A histidine on a loop of the target, with a leucine and a glutamine just before it in the chain, marks the site studied here. The target is a UL30 family ribosomal protein from a Micrarchaeota archaeon, possibly a single domain of it, and the binder is a nanobody. All structures and outcomes come from computation, and none has been measured in the laboratory.

Target sequence: MLIAIIRVRGSIGVTHKVAETMKQLHLTRKNHCVVIEETETLKGMLQKVKDYVTWGELTEETNKKISAKGKQPYRLNPPKGGFKGSIKQPYPKGALGNRKEKINDLVNRML

Starting nanobody: EVQLVESGGGVVQPGGSLRLSCVASRIDLEYDYVAWYRQTPGNQRDWLATILSADSTLYADSVKGRFTVSRDNAKNTVYLQMNSLRPEDTALYYCRDLNGGYWGQGTLVTVSS

In silico complex, binder last:
């Protein structure tokens, strides 16, 4: 199952371990997005960076749309209408963390 | 249309090695995220490995240390080197270009004595 991972917060104040995990995932800039397989290995990495990213299950339709942006990591625009919550709190109250299938709405607002 | 073709499957004895290839036509795999999967009859496809770049690879625990994913950009090819093969590695092996989610047709690997 493919997920999209979007970097919501920038690099200020990140620990070395967070920065290394972000580099390995190619999420080095705010609003960058990667599409990869959701695996136990990836779930562990997401826990390390959960305070800086949001993610969820990507549909085939949305994956086709985002792939038109070129090569990964995809450089997305800021979301139309914003993130709909604090970038310092987890979804649904904030913008961070697992937003399940709602990631597709967010991706589309950032294309 | 994007086409991915796996090759290199075959019959091998336990403890043996095989190298699978994934070649794309009409697209350049350079810098694409590519993953390998396998499937046994009646089951879902199991993820094995993903290459994001030469320095960024991920492996399932079941194959870590035995399988290595790599790419050769000059040949537009992604490889899966499989060592220390076991009968439970018998499956149909697929590559997938994660940029758009395209699948190959699969190549059969049989590990038996």
């Amino acid at each position: 199952m493919l997920i999209a991972i979007i970097r919501v917060r920038g690099s200020i104040g990140v620990t070395h371990k967070v920065a290394e995990t972000m580099k390995q995932l190619h999420l080095t800039r705010k609003n960058h997005c990667v599409v990869i397989e959701e695996t136990e290995t990836l779930k562990g990495m997401l826990q390390k960076v959960k305070d800086y990213v949001t993610w969820g299950e990507l549909t085939e339709e949305t994956n086709k749309k985002i792939s038109a942006k070129g090569k990964q990591p995809y450089r997305l625009n800021p979301p139309k209408g914003g993130f709909k919550g604090s970038i310092k709190q987890p979804y649904p109250k904030g913008a961070l963390g697992n937003r399940k299938e709602k990631i597709n709405d967010l991706v589309n607002r950032m294309l | 249309e994007v086409q991915l073709v796996e090759s290199g499957g075959g019959v091998v004895q336990p403890g043996g090695s095989l190298r699978l290839s994934c070649v794309a036509s009409r697209i350049d795999l350079e810098y694409d995220y590519v993953a390998w999967y396998r499937q046994t009859p009646g089951n879902q496809r199991d993820w094995l490995a993903t290459i994001l770049s030469a320095d960024s690879t991920l492996y399932a625990d079941s194959v870590k240390g035995r399988f290595t994913v790599s790419r050769d950009n000059a040949k537009n090819t992604v490889y899966l080197q499989m060592n220390s093969l076991r009968p439970e590695d018998t499956a149909l092996y697929y590559c997938r270009d994660l940029n758009g989610g395209y699948w190959g047709q699969g190549t059969l690997v049989t590990v038996s004595s």

Numbering runs sequentially along each chain and follows no antibody scheme. In the starting model, that histidine, His26, meets binder Tyr33 in CDR1 and Leu52 in CDR2. CDR3 lies against target Leu2, Ile36, Asn63, Lys64 and Gln72, while framework residues Tyr37 and Trp47 contact target Glu37. All substitutions are in the binder, and each mutant is built on the best design so far.

## Mutant 1: Glu30Arg/Asp32Arg

Glu30Arg/Asp32Arg, in CDR1, is a poorer predicted binder than the starting design. Asp32 originally forms a salt bridge with target Lys71, which Glu30 only grazes, and neither arginine keeps a steady contact. Binder Asp28 also loses its backbone hydrogen bond to Lys71, and some packing on target Ile36 and Leu25 disappears. Two new positive charges near a lysine may be unfavorable.

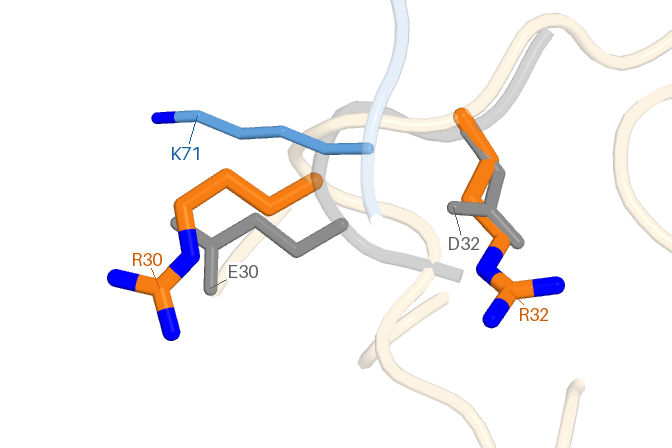
Glu30Arg/Asp32Arg near target Lys71, with old side chains in gray, new ones in orange and target residues in blue. The close-ups each come from a single predicted structure, whose polar contacts are dashed; the discussion ignores those that don't recur across predictions.

## Mutant 2: Tyr33Phe/Leu52Pro

Tyr33Phe/Leu52Pro comes out far behind in the prediction. Tyr33 hydrogen-bonds to target His26 and packs against it, Val34, Ile36 and Gln72; Leu52 covers target Leu25 and His26. Phenylalanine lacks the hydroxyl, and proline shortens the side chain and constrains CDR2, so either could be responsible. The mutant cannot be placed confidently on the target, leaving its own contacts unknown.

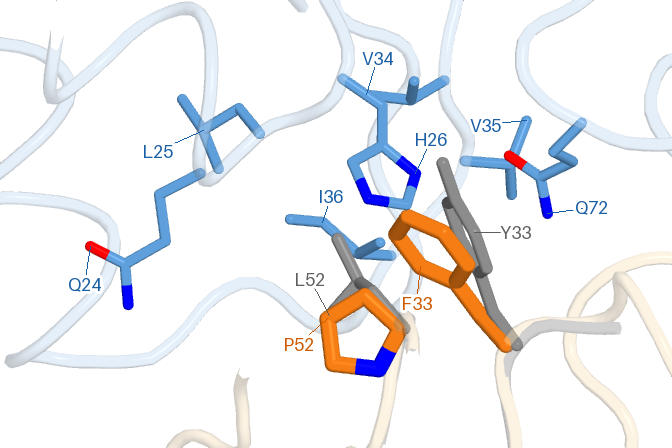
Tyr33Phe/Leu52Pro laid onto the earlier pose, near target Leu25, His26, Val34, Ile36 and Gln72.

## Mutant 3: Asn99Phe

Asn99Phe, in CDR3, is predicted to destabilize the complex severely. Asn99 hydrogen-bonds to target Gln72 and rests against it, whereas the mutant yields no reliable binding geometry. A phenyl ring is bulkier and cannot make that side-chain bond, suggesting that the position suits a compact polar group.

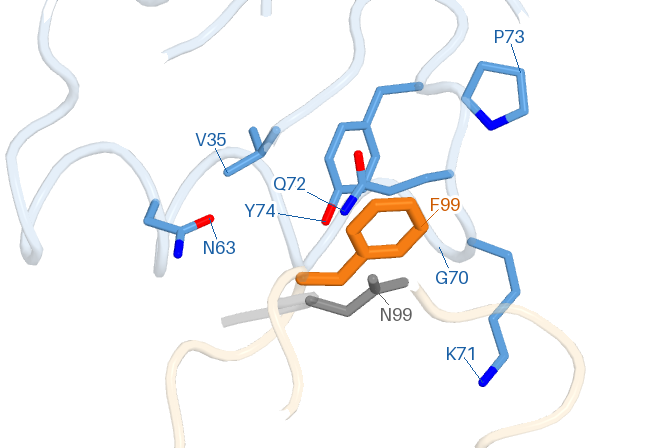
Asn99Phe laid onto the earlier pose, beside target Asn63, Lys71, Gln72 and Tyr74.

## Mutant 4: Tyr33His/Gly100Leu

Tyr33His/Gly100Leu gives a large predicted loss. Histidine can form hydrogen bonds but is shorter than tyrosine and may not reach target His26. Leucine adds bulk where the Gly100 backbone bonds to target Lys64. The modelled placement is uncertain, and the two effects cannot be separated.

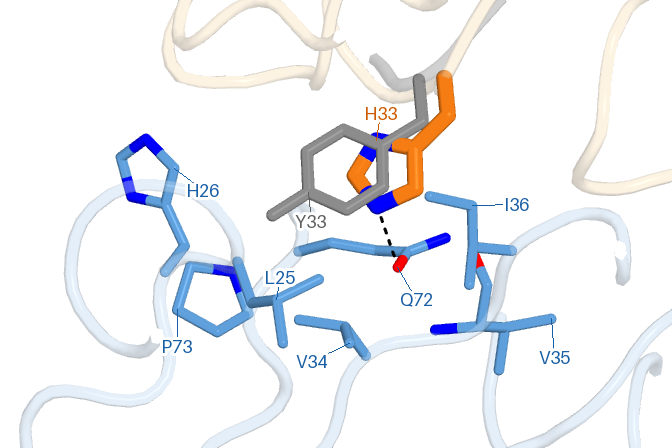
Tyr33His with target His26, Val34, Ile36 and Gln72.

## Mutant 5: Thr57Val/Gly100Ser

With Thr57Val/Gly100Ser, the nanobody is a much poorer predicted binder and has no dependable pose. Thr57 in CDR2 only brushes target Gln24, and valine is similar in size. Gly100 is the likelier source of the loss, since even serine could restrict the backbone that bonds to target Lys64, but neither change is tested alone.

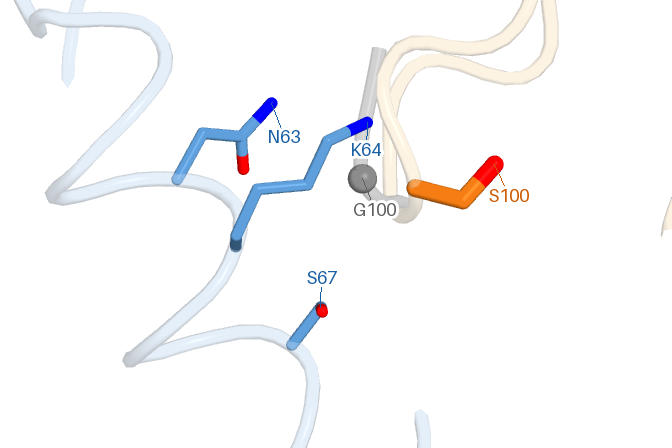
Gly100Ser laid onto the earlier pose, near target Asn63, Lys64 and Ser67.

## Mutant 6: Gly101Leu

Gly101Leu falls far behind in the prediction. Gly101 makes only marginal contact with target Asn63, so lost contacts do not explain the result, and the mutant's position is unresolved. CDR3 may need glycine's flexibility here, or may lack room for a side chain.

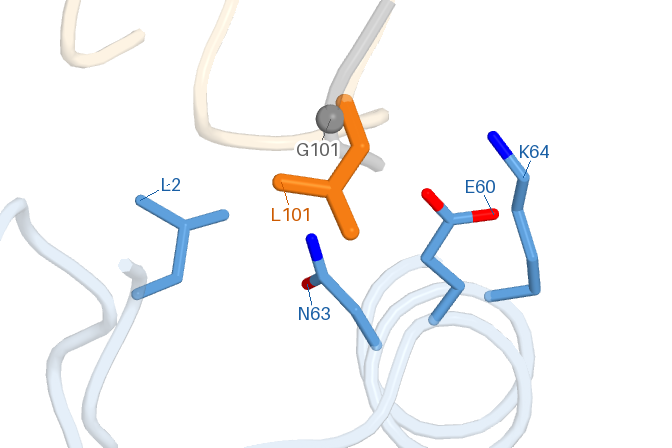
Gly101Leu laid onto the earlier pose, near target Leu2, Glu60, Asn63 and Lys64.

## Mutant 7: Ser56Tyr/Gly100Met

A large predicted loss follows Ser56Tyr/Gly100Met. Ser56 in CDR2 sits against target Gln24 and hydrogen-bonds to its backbone, while Gly100 bonds to target Lys64. Both substitutions put large side chains at points of close approach, so crowding is plausible, although no trustworthy model of the complex shows it.

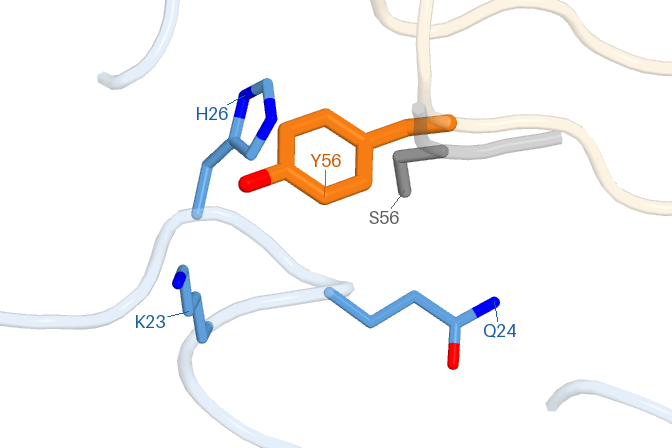
Ser56Tyr laid onto the earlier pose, beside target Lys23, Gln24 and His26.

## Mutant 8: Asp32Glu/Leu98Tyr

Asp32Glu/Leu98Tyr is predicted to destabilize the complex greatly, and its binding mode is uncertain. Glutamate retains the charge that pairs with target Lys71 but lengthens the side chain. Leu98 in CDR3 packs on target Leu2 and Ile36, with its backbone bonded to Asn63. Tyrosine may fit that nonpolar patch poorly, though either substitution could contribute.

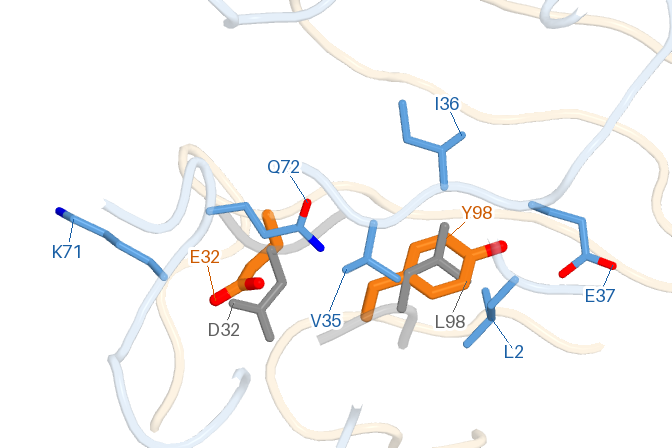
Asp32Glu/Leu98Tyr with target Leu2, Ile36, Lys71 and Gln72.

## Mutant 9: Asp28Thr/Glu30Arg

Asp28Thr/Glu30Arg comes out ahead in the prediction and becomes the best design so far. Thr28 gives up the backbone hydrogen bond to target Lys71, and Arg30, like the glutamate, hardly touches that lysine. Elsewhere, binder Thr50 and Leu52 gain packing on target Ile36, while Tyr33 loses it and Leu58 leaves target Met45. The gain may reflect this resettling, but cannot be assigned to either substitution. Arg30, also present in mutant 1, is evidently tolerable in this combination.

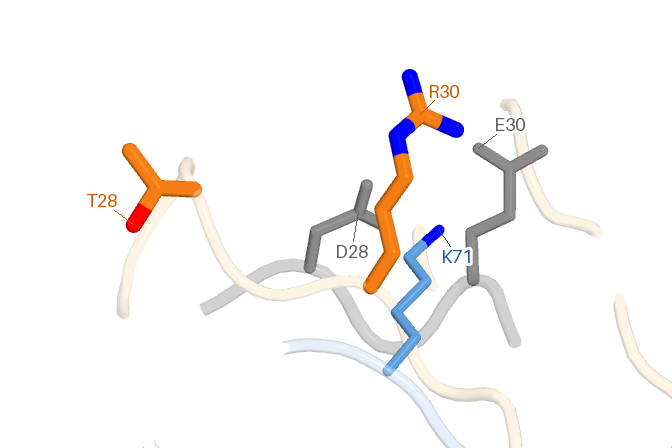
Asp28Thr/Glu30Arg near target Lys71, with the old binder laid onto the new pose.

## Mutant 10: Ser53Asp/Asn99Thr

Ser53Asp/Asn99Thr is a far poorer predicted binder than the best design so far. Before the change, Asn99 hydrogen-bonds to target Gln72 and Tyr74, and Ser53 lightly touches target His26. Threonine is polar but may lack the amide's reach, while aspartate adds a charge beside the histidine. Without a credible pose, both explanations remain open.

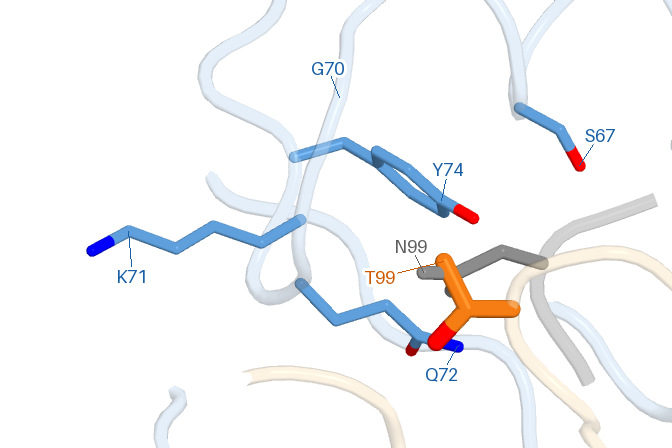
Asn99Thr with target Ser67, Lys71, Gln72 and Tyr74.

## Mutant 11: Leu98His

Leu98His produces a large predicted loss. In the best design so far, Leu98 packs on target Leu2 and bonds through its backbone to target Asn63. The mutant has no well-defined placement, but a flat, polar imidazole is probably a poor substitute for an aliphatic side chain on this surface.

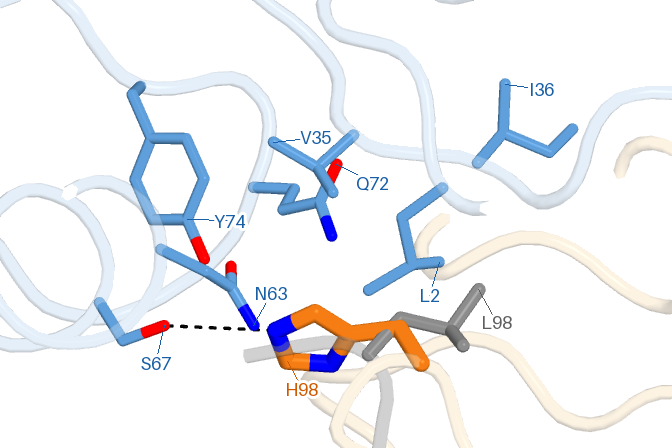
Leu98His with target Leu2, Ile36, Asn63 and Gln72.

## Mutant 12: Asp32Ser/Ala54Pro

Asp32Ser/Ala54Pro is predicted to stabilize the complex, and both substitutions are carried forward. By this stage Asp32 only grazes target Lys71, so there is no salt bridge to lose. Ser32 has no steady target contact, nor does position 54 before or after. The contacts do not explain the gain; proline might stiffen CDR2, or serine might suit CDR1 better.

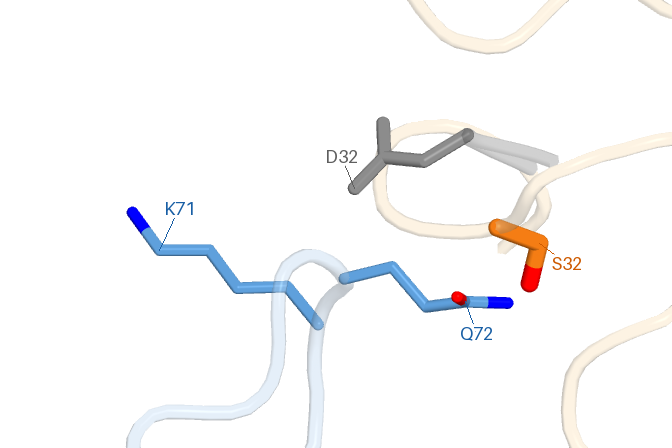
Asp32Ser near target Lys71 and Gln72.

## Mutant 13: Asn99Asp/Gly100Leu

Asn99Asp/Gly100Leu ends far behind the best design so far in the prediction. Aspartate keeps the shape of Asn99 but adds a charge and removes the donor group available to target Gln72. Leucine replaces a glycine that skims target Asn63, Lys64 and Ser67. Either could disturb CDR3, and the resulting pose is too uncertain to interpret.

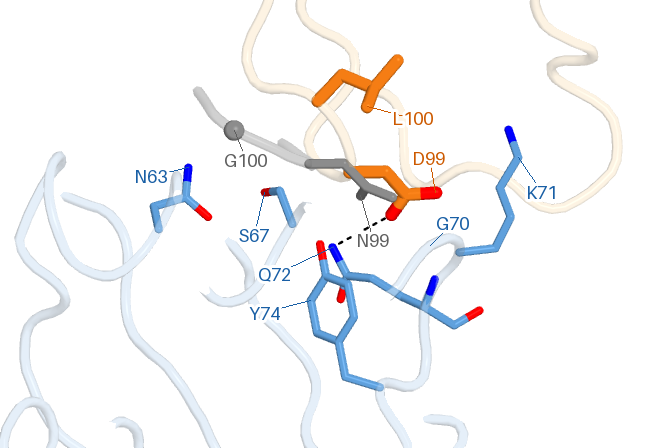
Asn99Asp/Gly100Leu with target Asn63, Ser67, Gln72 and Tyr74.

## Mutant 14: Leu52Ile/Asn99Leu

For Leu52Ile/Asn99Leu, the prediction is a large loss with no reliable placement. Leu52 now packs on target Leu25, His26 and Ile36, and isoleucine's different branching could alter that fit. Leu99 is near asparagine in size but offers target Gln72 no side-chain hydrogen bond. The result is consistent with a need for the amide, without isolating it.

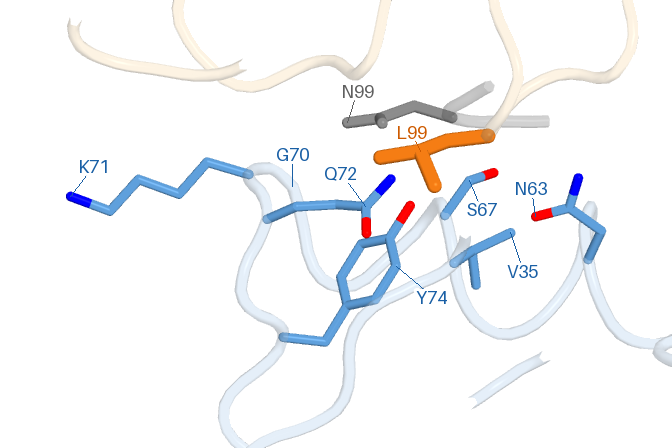
Asn99Leu laid onto the earlier pose, near target Asn63, Ser67, Gln72 and Tyr74.

## Mutant 15: Ser56Tyr/Gly100Leu

Ser56Tyr/Gly100Leu is a much poorer predicted binder, and its orientation on the target is doubtful. As in mutant 7, it replaces the serine bonded to the backbone of target Gln24 and the glycine beside target Asn63 and Lys64. Every mutant lacking Gly100 loses heavily, which suggests a need for glycine, although each carries a second substitution.

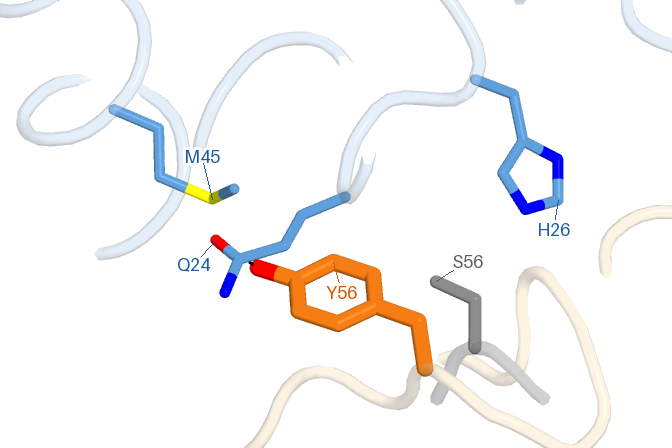
Ser56Tyr with target Gln24, His26 and Met45.

## Mutant 16: Tyr59Trp/Leu98Asp

Tyr59Trp/Leu98Asp is predicted to destabilize the complex strongly. Tyr59 in CDR2 has just a slight contact with target Thr41, whereas Leu98 packs on target Ile36 and bonds to Asn63. No firm pose emerges. A carboxylate against a nonpolar patch seems the likelier cause, though the larger tryptophan may contribute.

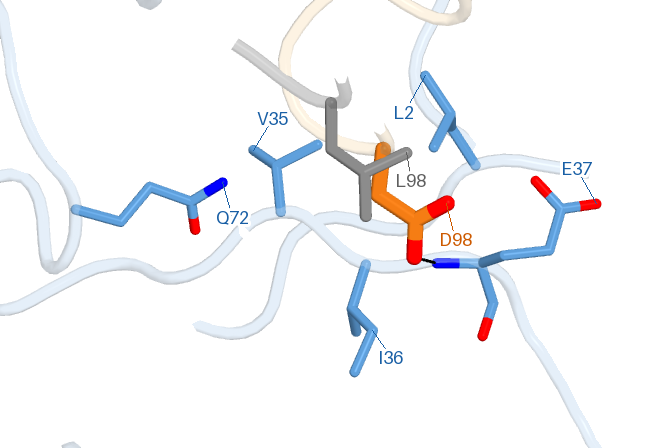
Leu98Asp with target Leu2, Val35, Ile36 and Glu37.

## Mutant 17: Thr57Ile

Thr57Ile gives a predicted gain and is retained in the best design so far. Both residues make only glancing contact with target Gln24, so the interface offers no direct explanation. Isoleucine keeps threonine's β-branching and may support CDR2 through nonpolar packing within the nanobody. Its tolerance here also points to Gly100Ser as the likelier problem in mutant 5.

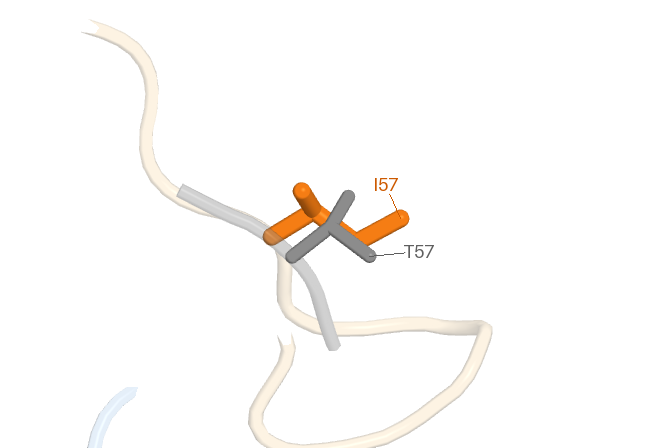
Thr57Ile, with no target residue close enough to be drawn.

## Mutant 18: Leu98Gly

Leu98Gly comes out far behind in the prediction, with no convincing pose. Glycine could in principle keep the backbone bond to target Asn63, but it has no side chain to pack on target Leu2 and Ile36. Together with the histidine, tyrosine and aspartate results, this suggests that the position needs a nonpolar group of about leucine's size.

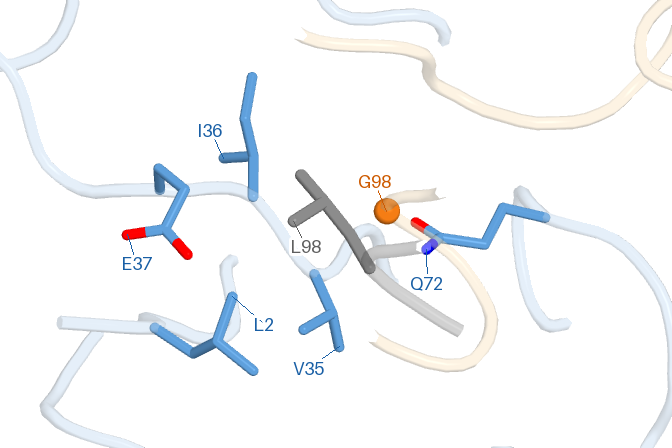
Leu98Gly with target Leu2, Val35, Ile36 and Gln72.

## Mutant 19: Ile57Phe/Arg96Gln

Ile57Phe/Arg96Gln results in a large predicted loss. Arg96 in CDR3 packs on target Leu2, and the shorter, neutral glutamine may not cover it. Phenylalanine adds bulk where Ile57 scarcely meets target Gln24. The complex is not modelled with confidence, and neither substitution can be singled out.

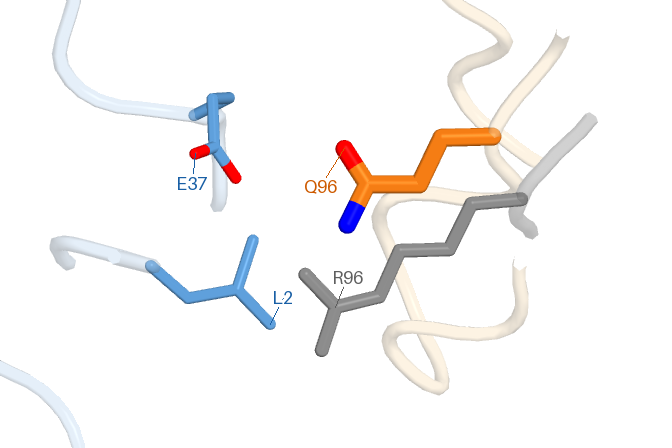
Arg96Gln near target Leu2 and Glu37.

## What the predictions favor

The best design overall is mutant 17, which carries Asp28Thr/Glu30Arg/Asp32Ser/Ala54Pro/Thr57Ile. It is a far better predicted binder than the starting nanobody, and its interface is modelled with confidence.

Final nanobody: EVQLVESGGGVVQPGGSLRLSCVASRITLRYSYVAWYRQTPGNQRDWLATILSPDSILYADSVKGRFTVSRDNAKNTVYLQMNSLRPEDTALYYCRDLNGGYWGQGTLVTVSS

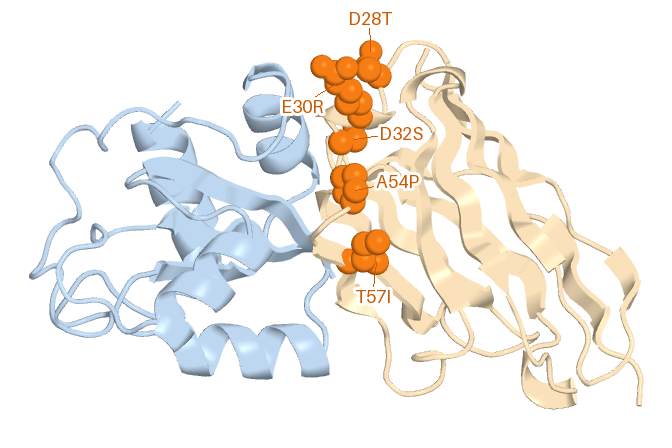
The final complex, with the target in pale blue, the binder in pale orange and side chains that differ from the start as orange spheres.

All five retained substitutions lie at positions with little or no final target contact, so their benefit is probably indirect. The starting salt bridge to target Lys71 proves dispensable in the models; binder Tyr31 now packs on that lysine and forms a backbone hydrogen bond with target Gln72.

The predictions most clearly favor three CDR3 residues, each tested alone: nonpolar Leu98 against target Leu2 and Ile36, the Asn99 amide bonded to target Gln72, and glycine at 101. Paired substitutions give weaker support for Gly100, whose backbone now bonds to target Asn63, and for the long Arg96 side chain over target Leu2. They also favor aromatic, hydrogen-bonding Tyr33 and aliphatic Leu52 around target His26, and a small Ser56 at the backbone of target Gln24. Other binder contacts complete the interface: Ser53 bonds to His26, Thr50 packs on Ile36, Leu58 on Met45, and Tyr37 and Trp47 meet Glu37.

The predictions argue against polar, aromatic or missing side chains at binder position 98, loss of the amide at 99, added bulk at 56, 100 or 101, and arginines at both 30 and 32. They favor keeping the central contacts intact and varying the edges of CDR1 and CDR2.